The target was a sulfate transporter from *Mycobacterium* sp., in a sequence that may cover only one of its domains. The binder was a minibinder of 69 residues. Every pose and every outcome on this page was computed; nothing was tested at the bench.

Target sequence: MATVLRIEGAVDATNARLVAQVVRRFSRLNPPLIVDLSNLDFLGIAGFRELLDLDWERENDQPSCRIVTGAALCRLTRVFTDHDLPVVDSIPEGLHQLDEAIRARRRFISVLARKLELQRATPVVRKFATDS

Starting design: MASFIVYDPKDDSTVTFDDPEALYDYVKEHGGGRVVVTDVLVAGVRIEVEFYSDDPPDDDRFKVVYSLR

A model of the two together, with the target as the first chain:
Amino acid sequence: MATVLRIEGAVDATNARLVAQVVRRFSRLNPPLIVDLSNLDFLGIAGFRELLDLDWERENDQPSCRIVTGAALCRLTRVFTDHDLPVVDSIPEGLHQLDEAIRARRRFISVLARKLELQRATPVVRKFATDS
Amino acid sequence: MASFIVYDPKDDSTVTFDDPEALYDYVKEHGGGRVVVTDVLVAGVRIEVEFYSDDPPDDDRFKVVYSLR
């Protein structure tokens, strides 16, 4: 199940932190997440910095979030091209990318579980020894 | 703080949450989400929450109304 947050209106210094808090709570609680900014009327520098400050990195350095761009965000990302924001052009594209990431993670976990099973087929170590 | 109002069209009921965790748990337990347009313009921002299921149970999703009150 994926969550979509559609944000409309103007995000500026007076409300950027509050908006970011809501996004962060959903991101921590209910990945995967899509933040839809396509209908946003205005995004100021304060809001853009909140986007940059959100920890979008997740398992295997793949973000569990996608951001749907729009006119307001695009004006900033065209100028600030050194960002690592997980931008997509539409909600369907974001859902597809997140679904692909989830499927890849499940396959990866299955491979690891199988490898661990094979390694434990001959459990000769009855105690652990850690490097120190 | 924020308020989330979920409308369930199956029994014409409304439930209110102020915690994203409680909102998520409710929607998950009841089989998906419905797009809700909310316009609580506190400081000019409206946030609409929509939940997408991998296998949606029907055409309707819970309606969620977000308030920054």

In its modelled pose, the starting binder laid its fourth strand along a target strand. Backbone hydrogen bonds from binder residues 46, 48, 50 and 52 paired with target residues Glu8, Arg6, Val4 and Ala2. Between them, binder Val45, Ile47, Val49 and Phe51 pointed nonpolar side chains at a greasy patch formed by that strand and the target helix holding Val19, Val22 and Phe26. The binder's first helix lay near the end of the target helix, with Asp19 just before it in a salt bridge to target Arg25. Binder Glu48 sat close to target Glu8, a residue of the same charge.

### Step 1: Phe4Tyr, Glu48Arg, Phe51Met, Val65Leu

Together, these four mutations were predicted to boost binding, and all of them entered the template. On the central strand, Arg48 kept the backbone pairing with target Arg6 and also packed against it. Met51 still covered target Thr3 and Phe26 but gave up Met1. Tyr4 stayed on Phe26, while residue 65, in the second helix, made no steady contact before or after. Removing the like charge beside target Glu8 probably helped, though the step did not isolate it.

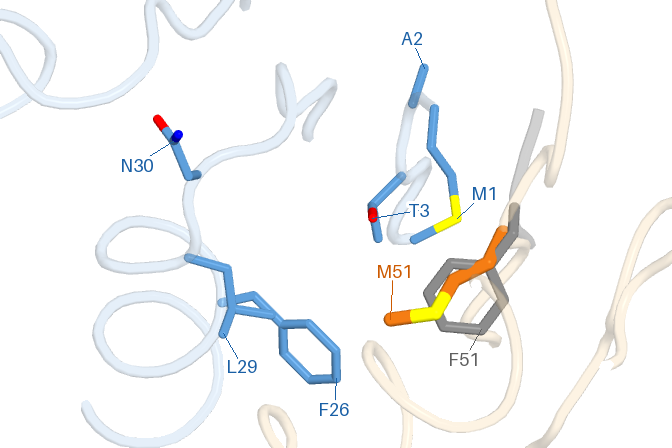
Phe51Met, with the old side chain in gray, the new one in orange and target residues Met1, Ala2, Thr3 and Phe26 in blue. Only one of the repeated predictions is pictured each time, with dashes for its possible hydrogen bonds; the text counts only contacts that most of the models share.

### Step 2: Arg34Tyr, Ala43Gly

Predicted affinity increased greatly, and both mutations joined the template. Residue 34, on the third strand, touched nothing on the target in either form. Residue 43, in the loop before the central strand, kept its backbone hydrogen bond to target Asn15. The larger change came from a shifted pose: binder Arg61, in the second helix, now hydrogen-bonded to Thr3 and to the backbone of Ala2 and packed on Leu29, while Tyr4 and Pro20 let go of the target helix. The new Arg61 contacts may account for the gain, but how the two mutations produced them is unclear.

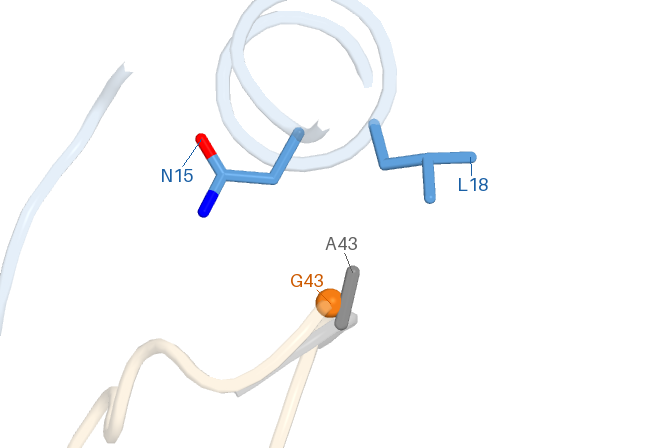
Ala43Gly beside target residues Asn15 and Leu18.

### Step 3: Tyr24Glu, Ile47Phe

This pair was inferior to the template by the score, so the template stayed as it was. Residue 24, in the first helix, had no steady contact with either side chain. At the middle of the central strand, Ile47 had packed on target Leu5, Ile7 and Val22; Phe47 kept the last two and swapped Leu5 for Val19. Nearby, Val42 lost Val19, Val45 lost Val11, and Arg61 lost its bond to the Ala2 backbone. The bulkier ring may have crowded its neighbors.

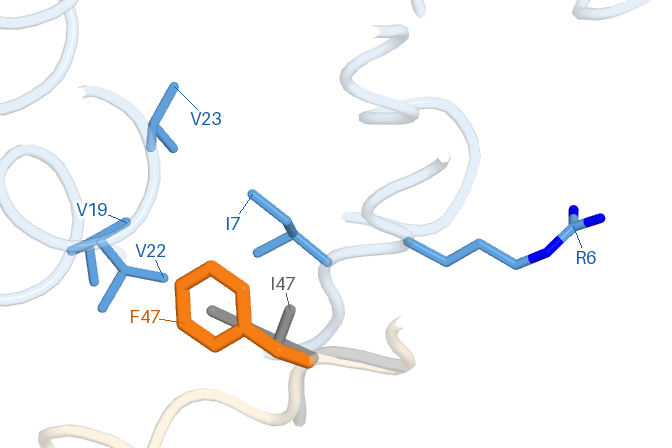
Ile47Phe near target residues Ile7, Val19 and Val22, with the old binder laid onto the new pose.

### Step 4: Tyr52Phe, Leu68Trp

The double mutant underperformed the template in silico by a wide margin and was not kept. Phe52, at the end of the central strand, held the backbone pairing with target Ala2 but packed on Val4 instead of Ala2. Leu68, in the tail loop, had covered Val22 and Phe26; Trp68 covered neither. As the pose shifted, Arg61 lost all the contacts gained in step 2, while Tyr4, Asp19 and Pro20 returned to the target helix. Tryptophan was perhaps too large for the site that leucine had filled.

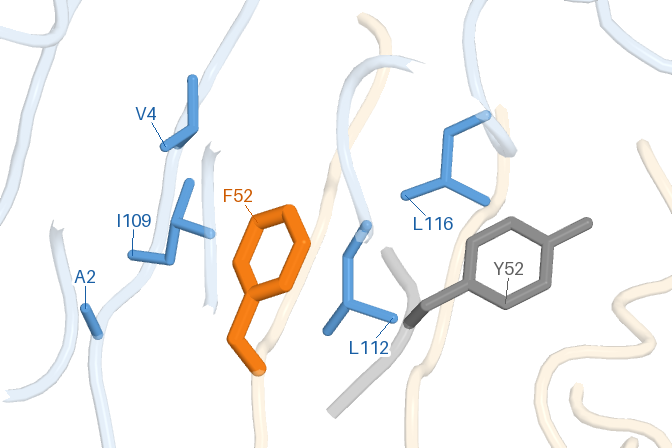
Tyr52Phe near target residues Ala2 and Val4, with the old binder laid onto the new pose.

### Step 5: Arg48Ser, Ser53Thr, Asp58Glu, Val64Pro

With these four mutations, predicted affinity decreased sharply, and the template was unchanged. Ser48 kept the backbone pairing with target Arg6 but no longer packed on it. Residues 53 and 58 had been marginal from the outset. Val64, in the second helix, had packed on Arg25, Phe26 and Leu29, and Pro64 lost all three in a different pose. Proline fits poorly inside a helix, which is a likely contributor, although four changes were made at once.

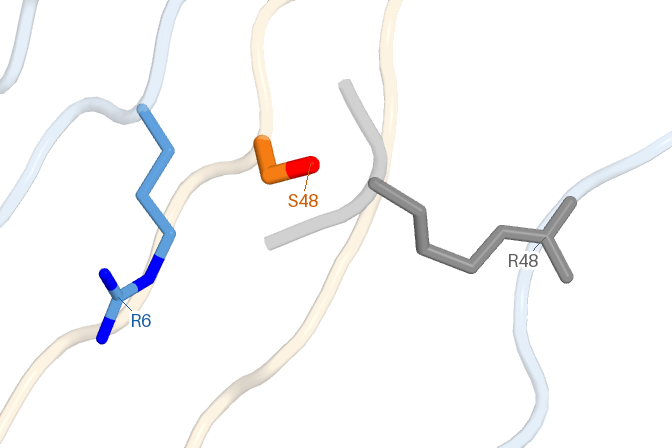
Arg48Ser beside target Arg6, with the old binder laid onto the new pose.

### Step 6: Gly43Ala, Val64Leu

Computed to be strongly unfavorable, this pair was dropped. Ala43 still made its backbone hydrogen bond to target Asn15, and Leu64 still packed on Arg25, Phe26 and Leu29. The losses were elsewhere: Val42 left Val22, Tyr52 left Ala2, and Arg61 lost its bond to the Ala2 backbone. The shifted pose also brought Arg48 near target Arg120, a like charge. Small increases in side-chain size may have moved the binder, but the contacts at the two sites do not show it.

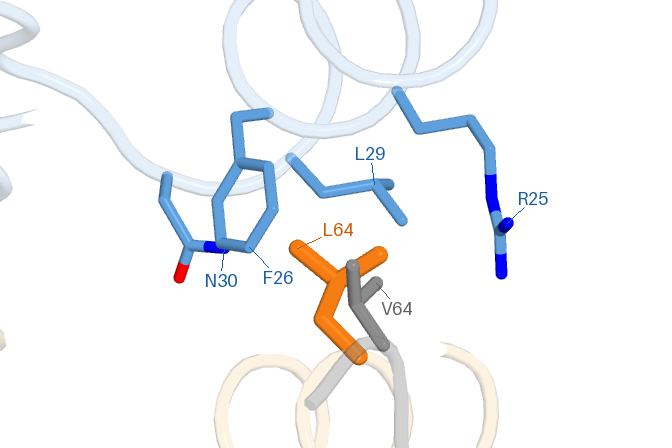
Val64Leu against target residues Arg25, Phe26 and Leu29, with the old binder laid onto the new pose.

### Step 7: Arg46Gln, Met51Ala, Tyr52Phe, Asp58His

The quadruple mutant was predicted to diminish binding severely, and the template held. In the template, Arg46 and Tyr52 paired through their backbones with target Glu8 and Ala2, and Met51 rested lightly near Ala2, Thr3 and Phe26. The model gave no trustworthy placement for the mutant, so its new contacts cannot be read. Alanine offers much less nonpolar surface than methionine, a plausible part of the loss.

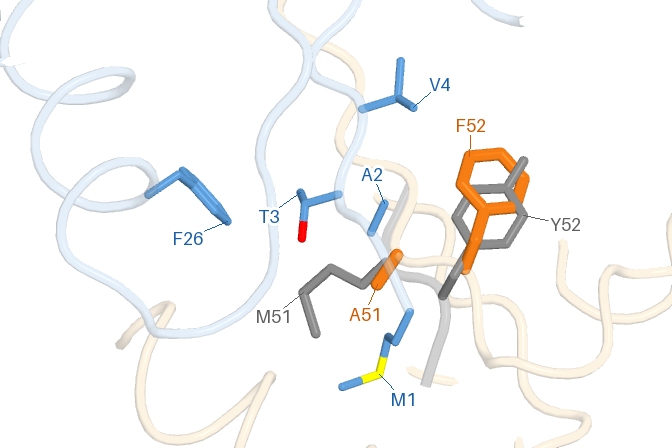
Met51Ala and Tyr52Phe near target residues Met1, Ala2, Thr3 and Phe26.

### Step 8: Arg61Phe, Leu68Gln

By the score, this version was far inferior, and neither mutation was retained. Arg61 had hydrogen-bonded to target Thr3 and the Ala2 backbone while packing on Leu29 and Pro31. Phe61 packed on Phe26 and Leu29 but cannot form side-chain hydrogen bonds. Gln68 kept Val22 and lost Phe26. The missing polar contacts at residue 61 probably mattered, though the change at 68 may have added to the loss.

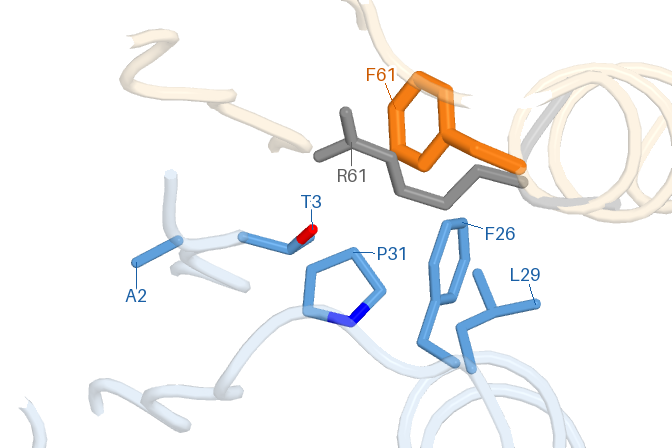
Arg61Phe near target residues Ala2, Thr3, Phe26, Leu29 and Pro31.

### Step 9: Glu50Val, Tyr52Glu, Ser53Tyr, Arg61Asn

These four together were computed to be unfavorable, and the template carried on without them. Glu50, on the central strand, had a salt bridge to target Arg6; Val50 kept only the backbone pairing with Val4. Glu52 lost its backbone pairing with Ala2 and moved onto Met1. Tyr53 gained no steady contact, and Asn61 lost the hydrogen bonds of Arg61. Valine has no charge to offer Arg6, which likely cost something, but the step cannot separate that from the other losses.

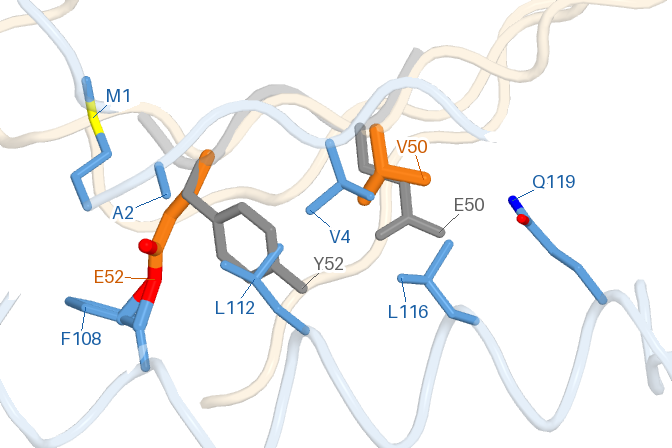
Glu50Val and Tyr52Glu near target residues Met1, Ala2 and Val4, with the old binder laid onto the new pose.

### Step 10: Asp60Glu, Val64Ile

The pair was predicted to diminish binding, and the template did not change. Ile64 packed on the same target residues as Val64: Arg25, Phe26 and Leu29. Asp60, one position before Arg61 in the second helix, had only brushed Leu29, and Glu60 lost even that. Arg61, though not mutated, lost its hydrogen bonds to Thr3 and the Ala2 backbone. That loss fits the outcome, but the contacts do not show which mutation caused it.

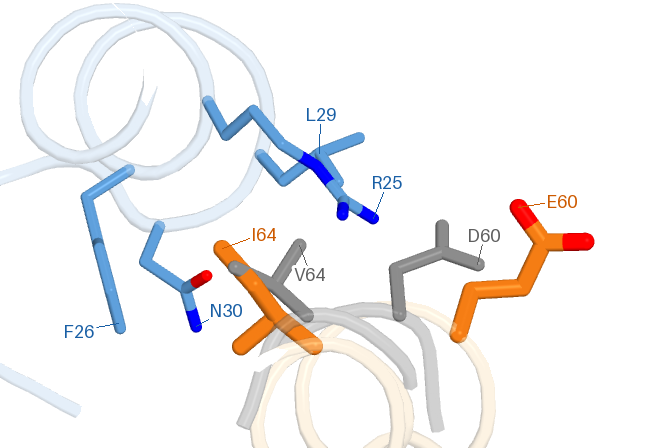
Asp60Glu and Val64Ile near target residues Arg25, Phe26 and Leu29, with the old binder laid onto the new pose.

### Step 11: Tyr24Glu, Met51Phe

This combination outperformed the template in silico, and both mutations were adopted. Glu24, like Tyr24, touched nothing steadily. Phe51, the starting residue at that position, packed on target Thr3, where Met51 had made only light contact. In the shifted pose Arg61 also packed on Thr3 and bonded to the Met1 backbone, and Asp60 packed on Leu29. In exchange, Ile47 gave up Leu5 and Ile7, and Tyr52 lost its backbone pairing with Ala2. The firmer nonpolar contact from Phe51 may have helped, but the contacts point both ways.

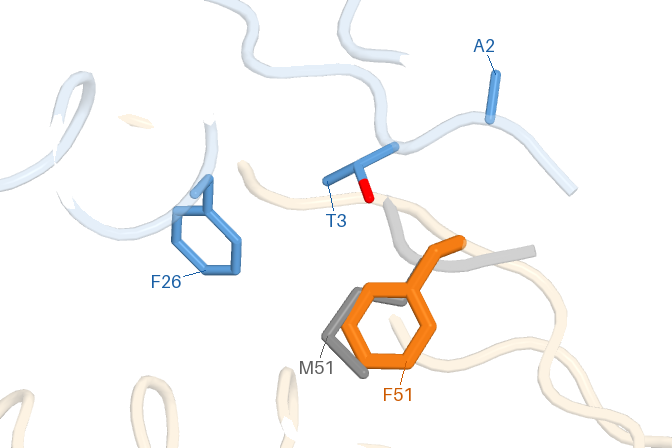
Met51Phe near target residues Ala2, Thr3 and Phe26.

### Step 12: Ile47Phe, Val49Met

Predicted affinity decreased markedly, leaving the template in place. Phe47 reached target Leu5, Ile7 and Val19 as well as Val22, and Met49 exchanged Leu5 for Thr3 while staying on Phe26. Even so, Val42 lost Val19, Val45 lost Val11, and Asp60 lost Leu29. Larger side chains here may have displaced their neighbors; extra contact at the mutated site did not bring a better result.

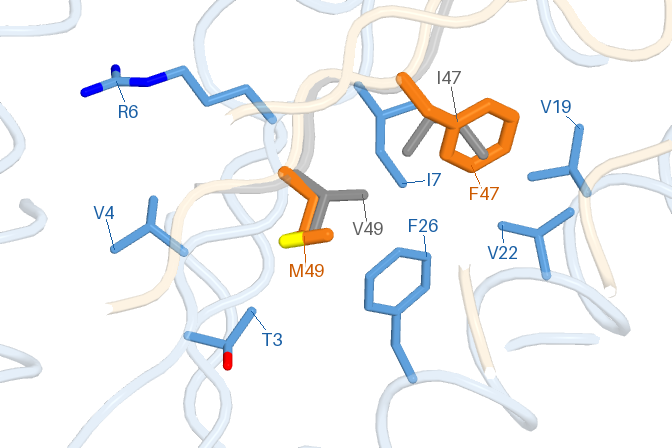
Ile47Phe and Val49Met near target residues Thr3, Ile7, Val19, Val22 and Phe26, with the old binder laid onto the new pose.

### Step 13: Val45Ile, Arg48Trp, Val49Trp, Glu50Met

All four fell on the central strand, and the result was far inferior by the score, so none was kept. In the template, Val45 packed on target Val11 and Val19, Val49 on Leu5 and Phe26, and Arg48 and Glu50 both engaged Arg6. No reliable pose came back for the mutant. Methionine cannot replace the charge of Glu50, one likely cost among several possible ones.

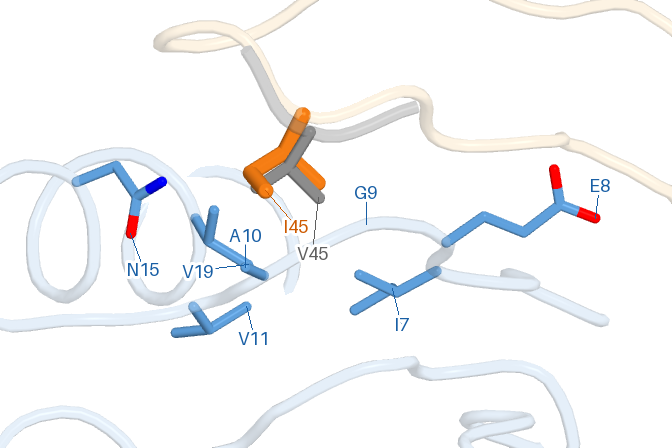
Val45Ile near target residues Val11, Asn15 and Val19.

### Step 14: Arg48Lys, Glu50Asp, Tyr52Lys, Asp60Gly

This set was predicted to weaken binding heavily, and the template remained. Lys48 and Asp50 preserved the charges of the residues they replaced. Tyr52 had packed on target Met1, and Asp60 on Leu29. The model again gave no dependable arrangement. Aspartate is shorter than glutamate and may reach Arg6 less well, but with four mutations this stays a guess.

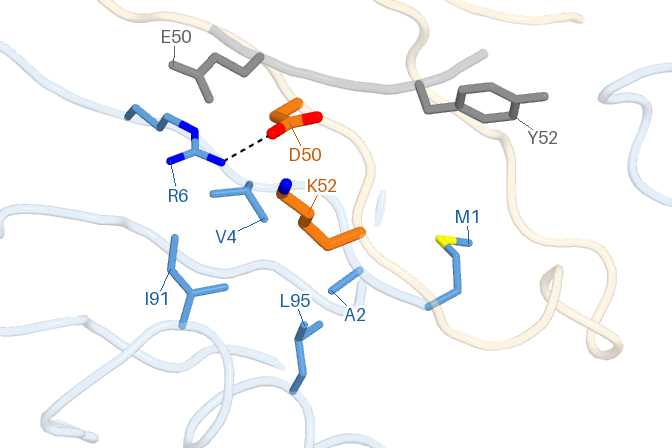
Glu50Asp and Tyr52Lys near target residues Met1, Ala2, Val4 and Arg6.

### Step 15: Tyr52Phe, Leu68Trp

The pair from step 4, now placed on the newer template, was again computed to be highly unfavorable and was left out. Tyr52 now packed on target Met1 rather than pairing with Ala2, and Leu68 packed on Val22. With no confident placement for the mutant, the contacts offer no explanation; the bulk of Trp68 remains a possible one.

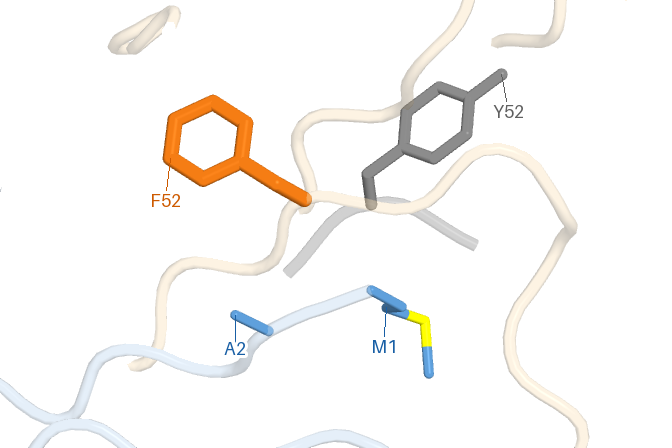
Tyr52Phe near target residues Met1 and Ala2.

### Step 16: Arg48Met, Glu50Leu, Leu65Met, Ser67Arg

Here too the mutant greatly underperformed in silico, and the template was kept. Arg48 and Glu50 had both engaged target Arg6, Leu65 had only grazed Phe26, and Ser67, late in the second helix, had hydrogen-bonded to Arg25. The mutant's pose was too uncertain to interpret. Arg67 would bring a positive charge toward the positive Arg25, which may have been one of the problems.

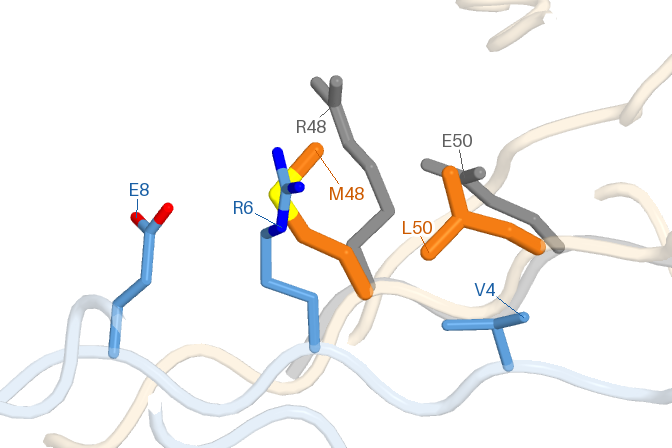
Arg48Met and Glu50Leu near target residues Val4, Arg6 and Glu8.

### Step 17: Ile47Phe, Glu50Leu

Binding was predicted to be much weaker with this pair, and the template was not updated. Phe47 packed on target Ile7, Val19 and Val22. Leu50 kept the backbone pairing with Val4 but gave up the salt bridge to Arg6, packing instead on Ile109 and Ala113 in a shifted pose. Val42 and Val45 again lost Val19 and Val11. Losing the charge opposite Arg6 is a reasonable partial explanation, with Phe47 a possible second.

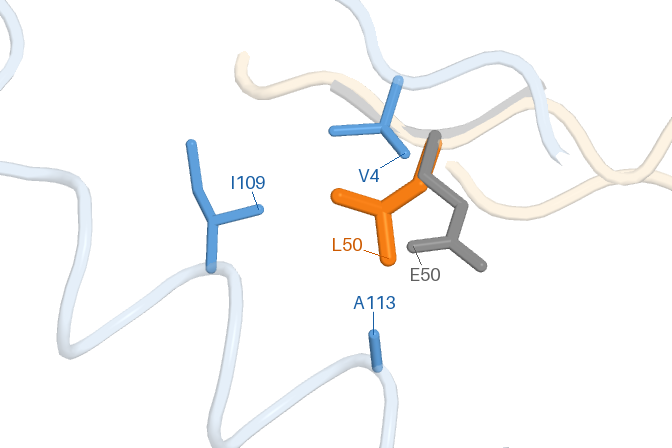
Glu50Leu near target residues Val4, Ile109 and Ala113, with the old binder laid onto the new pose.

### The resulting design

The template from step 11 was the overall best, with a predicted affinity far above that of the starting design. It differed from the start by Phe4Tyr, Tyr24Glu, Arg34Tyr, Ala43Gly, Glu48Arg and Val65Leu; residue 51 was phenylalanine again.

Final design: MASYIVYDPKDDSTVTFDDPEALEDYVKEHGGGYVVVTDVLVGGVRIRVEFYSDDPPDDDRFKVLYSLR

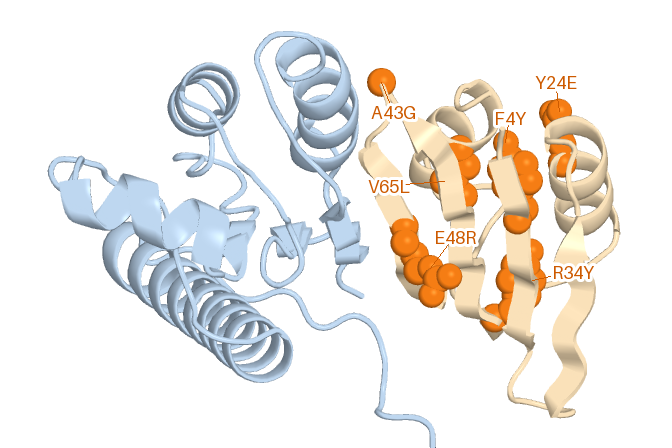
The whole final complex, with the target in pale blue, the binder in pale orange and the side chains that differ from the start as orange spheres.

### What this target wants from a binder

The predictions favored a strand laid along target residues Val4 to Glu8, with compact nonpolar side chains facing the groove beside the target helix. Val45, Ile47 and Val49 filled that role. Every set that enlarged one of them lost, and phenylalanine at 47 lost in three different pairings, though never alone. Position 51 suited a large nonpolar side chain: phenylalanine and methionine both appeared in improved designs, while alanine appeared only in a losing set.

Target Arg6 called for a negative partner, and Glu50 supplied it; valine, leucine, methionine and even the shorter aspartate all came in losing sets. Arg48 was the favored neighbor, where the starting glutamate had faced a like charge at Glu8. Lysine also lost there, in a crowded set, so positive charge alone may not be enough.

On the second helix, Arg61 appeared valuable for its hydrogen bonds near the start of the target chain, and Val64 for its compact fit against Arg25 and Phe26. Ser67 could bond to Arg25, where another positive charge looks unwise. Tyr52 and Leu68 were best left alone, and glycine was favored at 43, although these lessons too rest on combined mutations. Residue 24 made no steady contact in either template where it was changed, and its glutamate appeared in both a losing and a winning pair, so it teaches little. Overall, the predictions favor keeping the charge pair and the snug nonpolar row, and avoiding added bulk or proline where the fit is already close.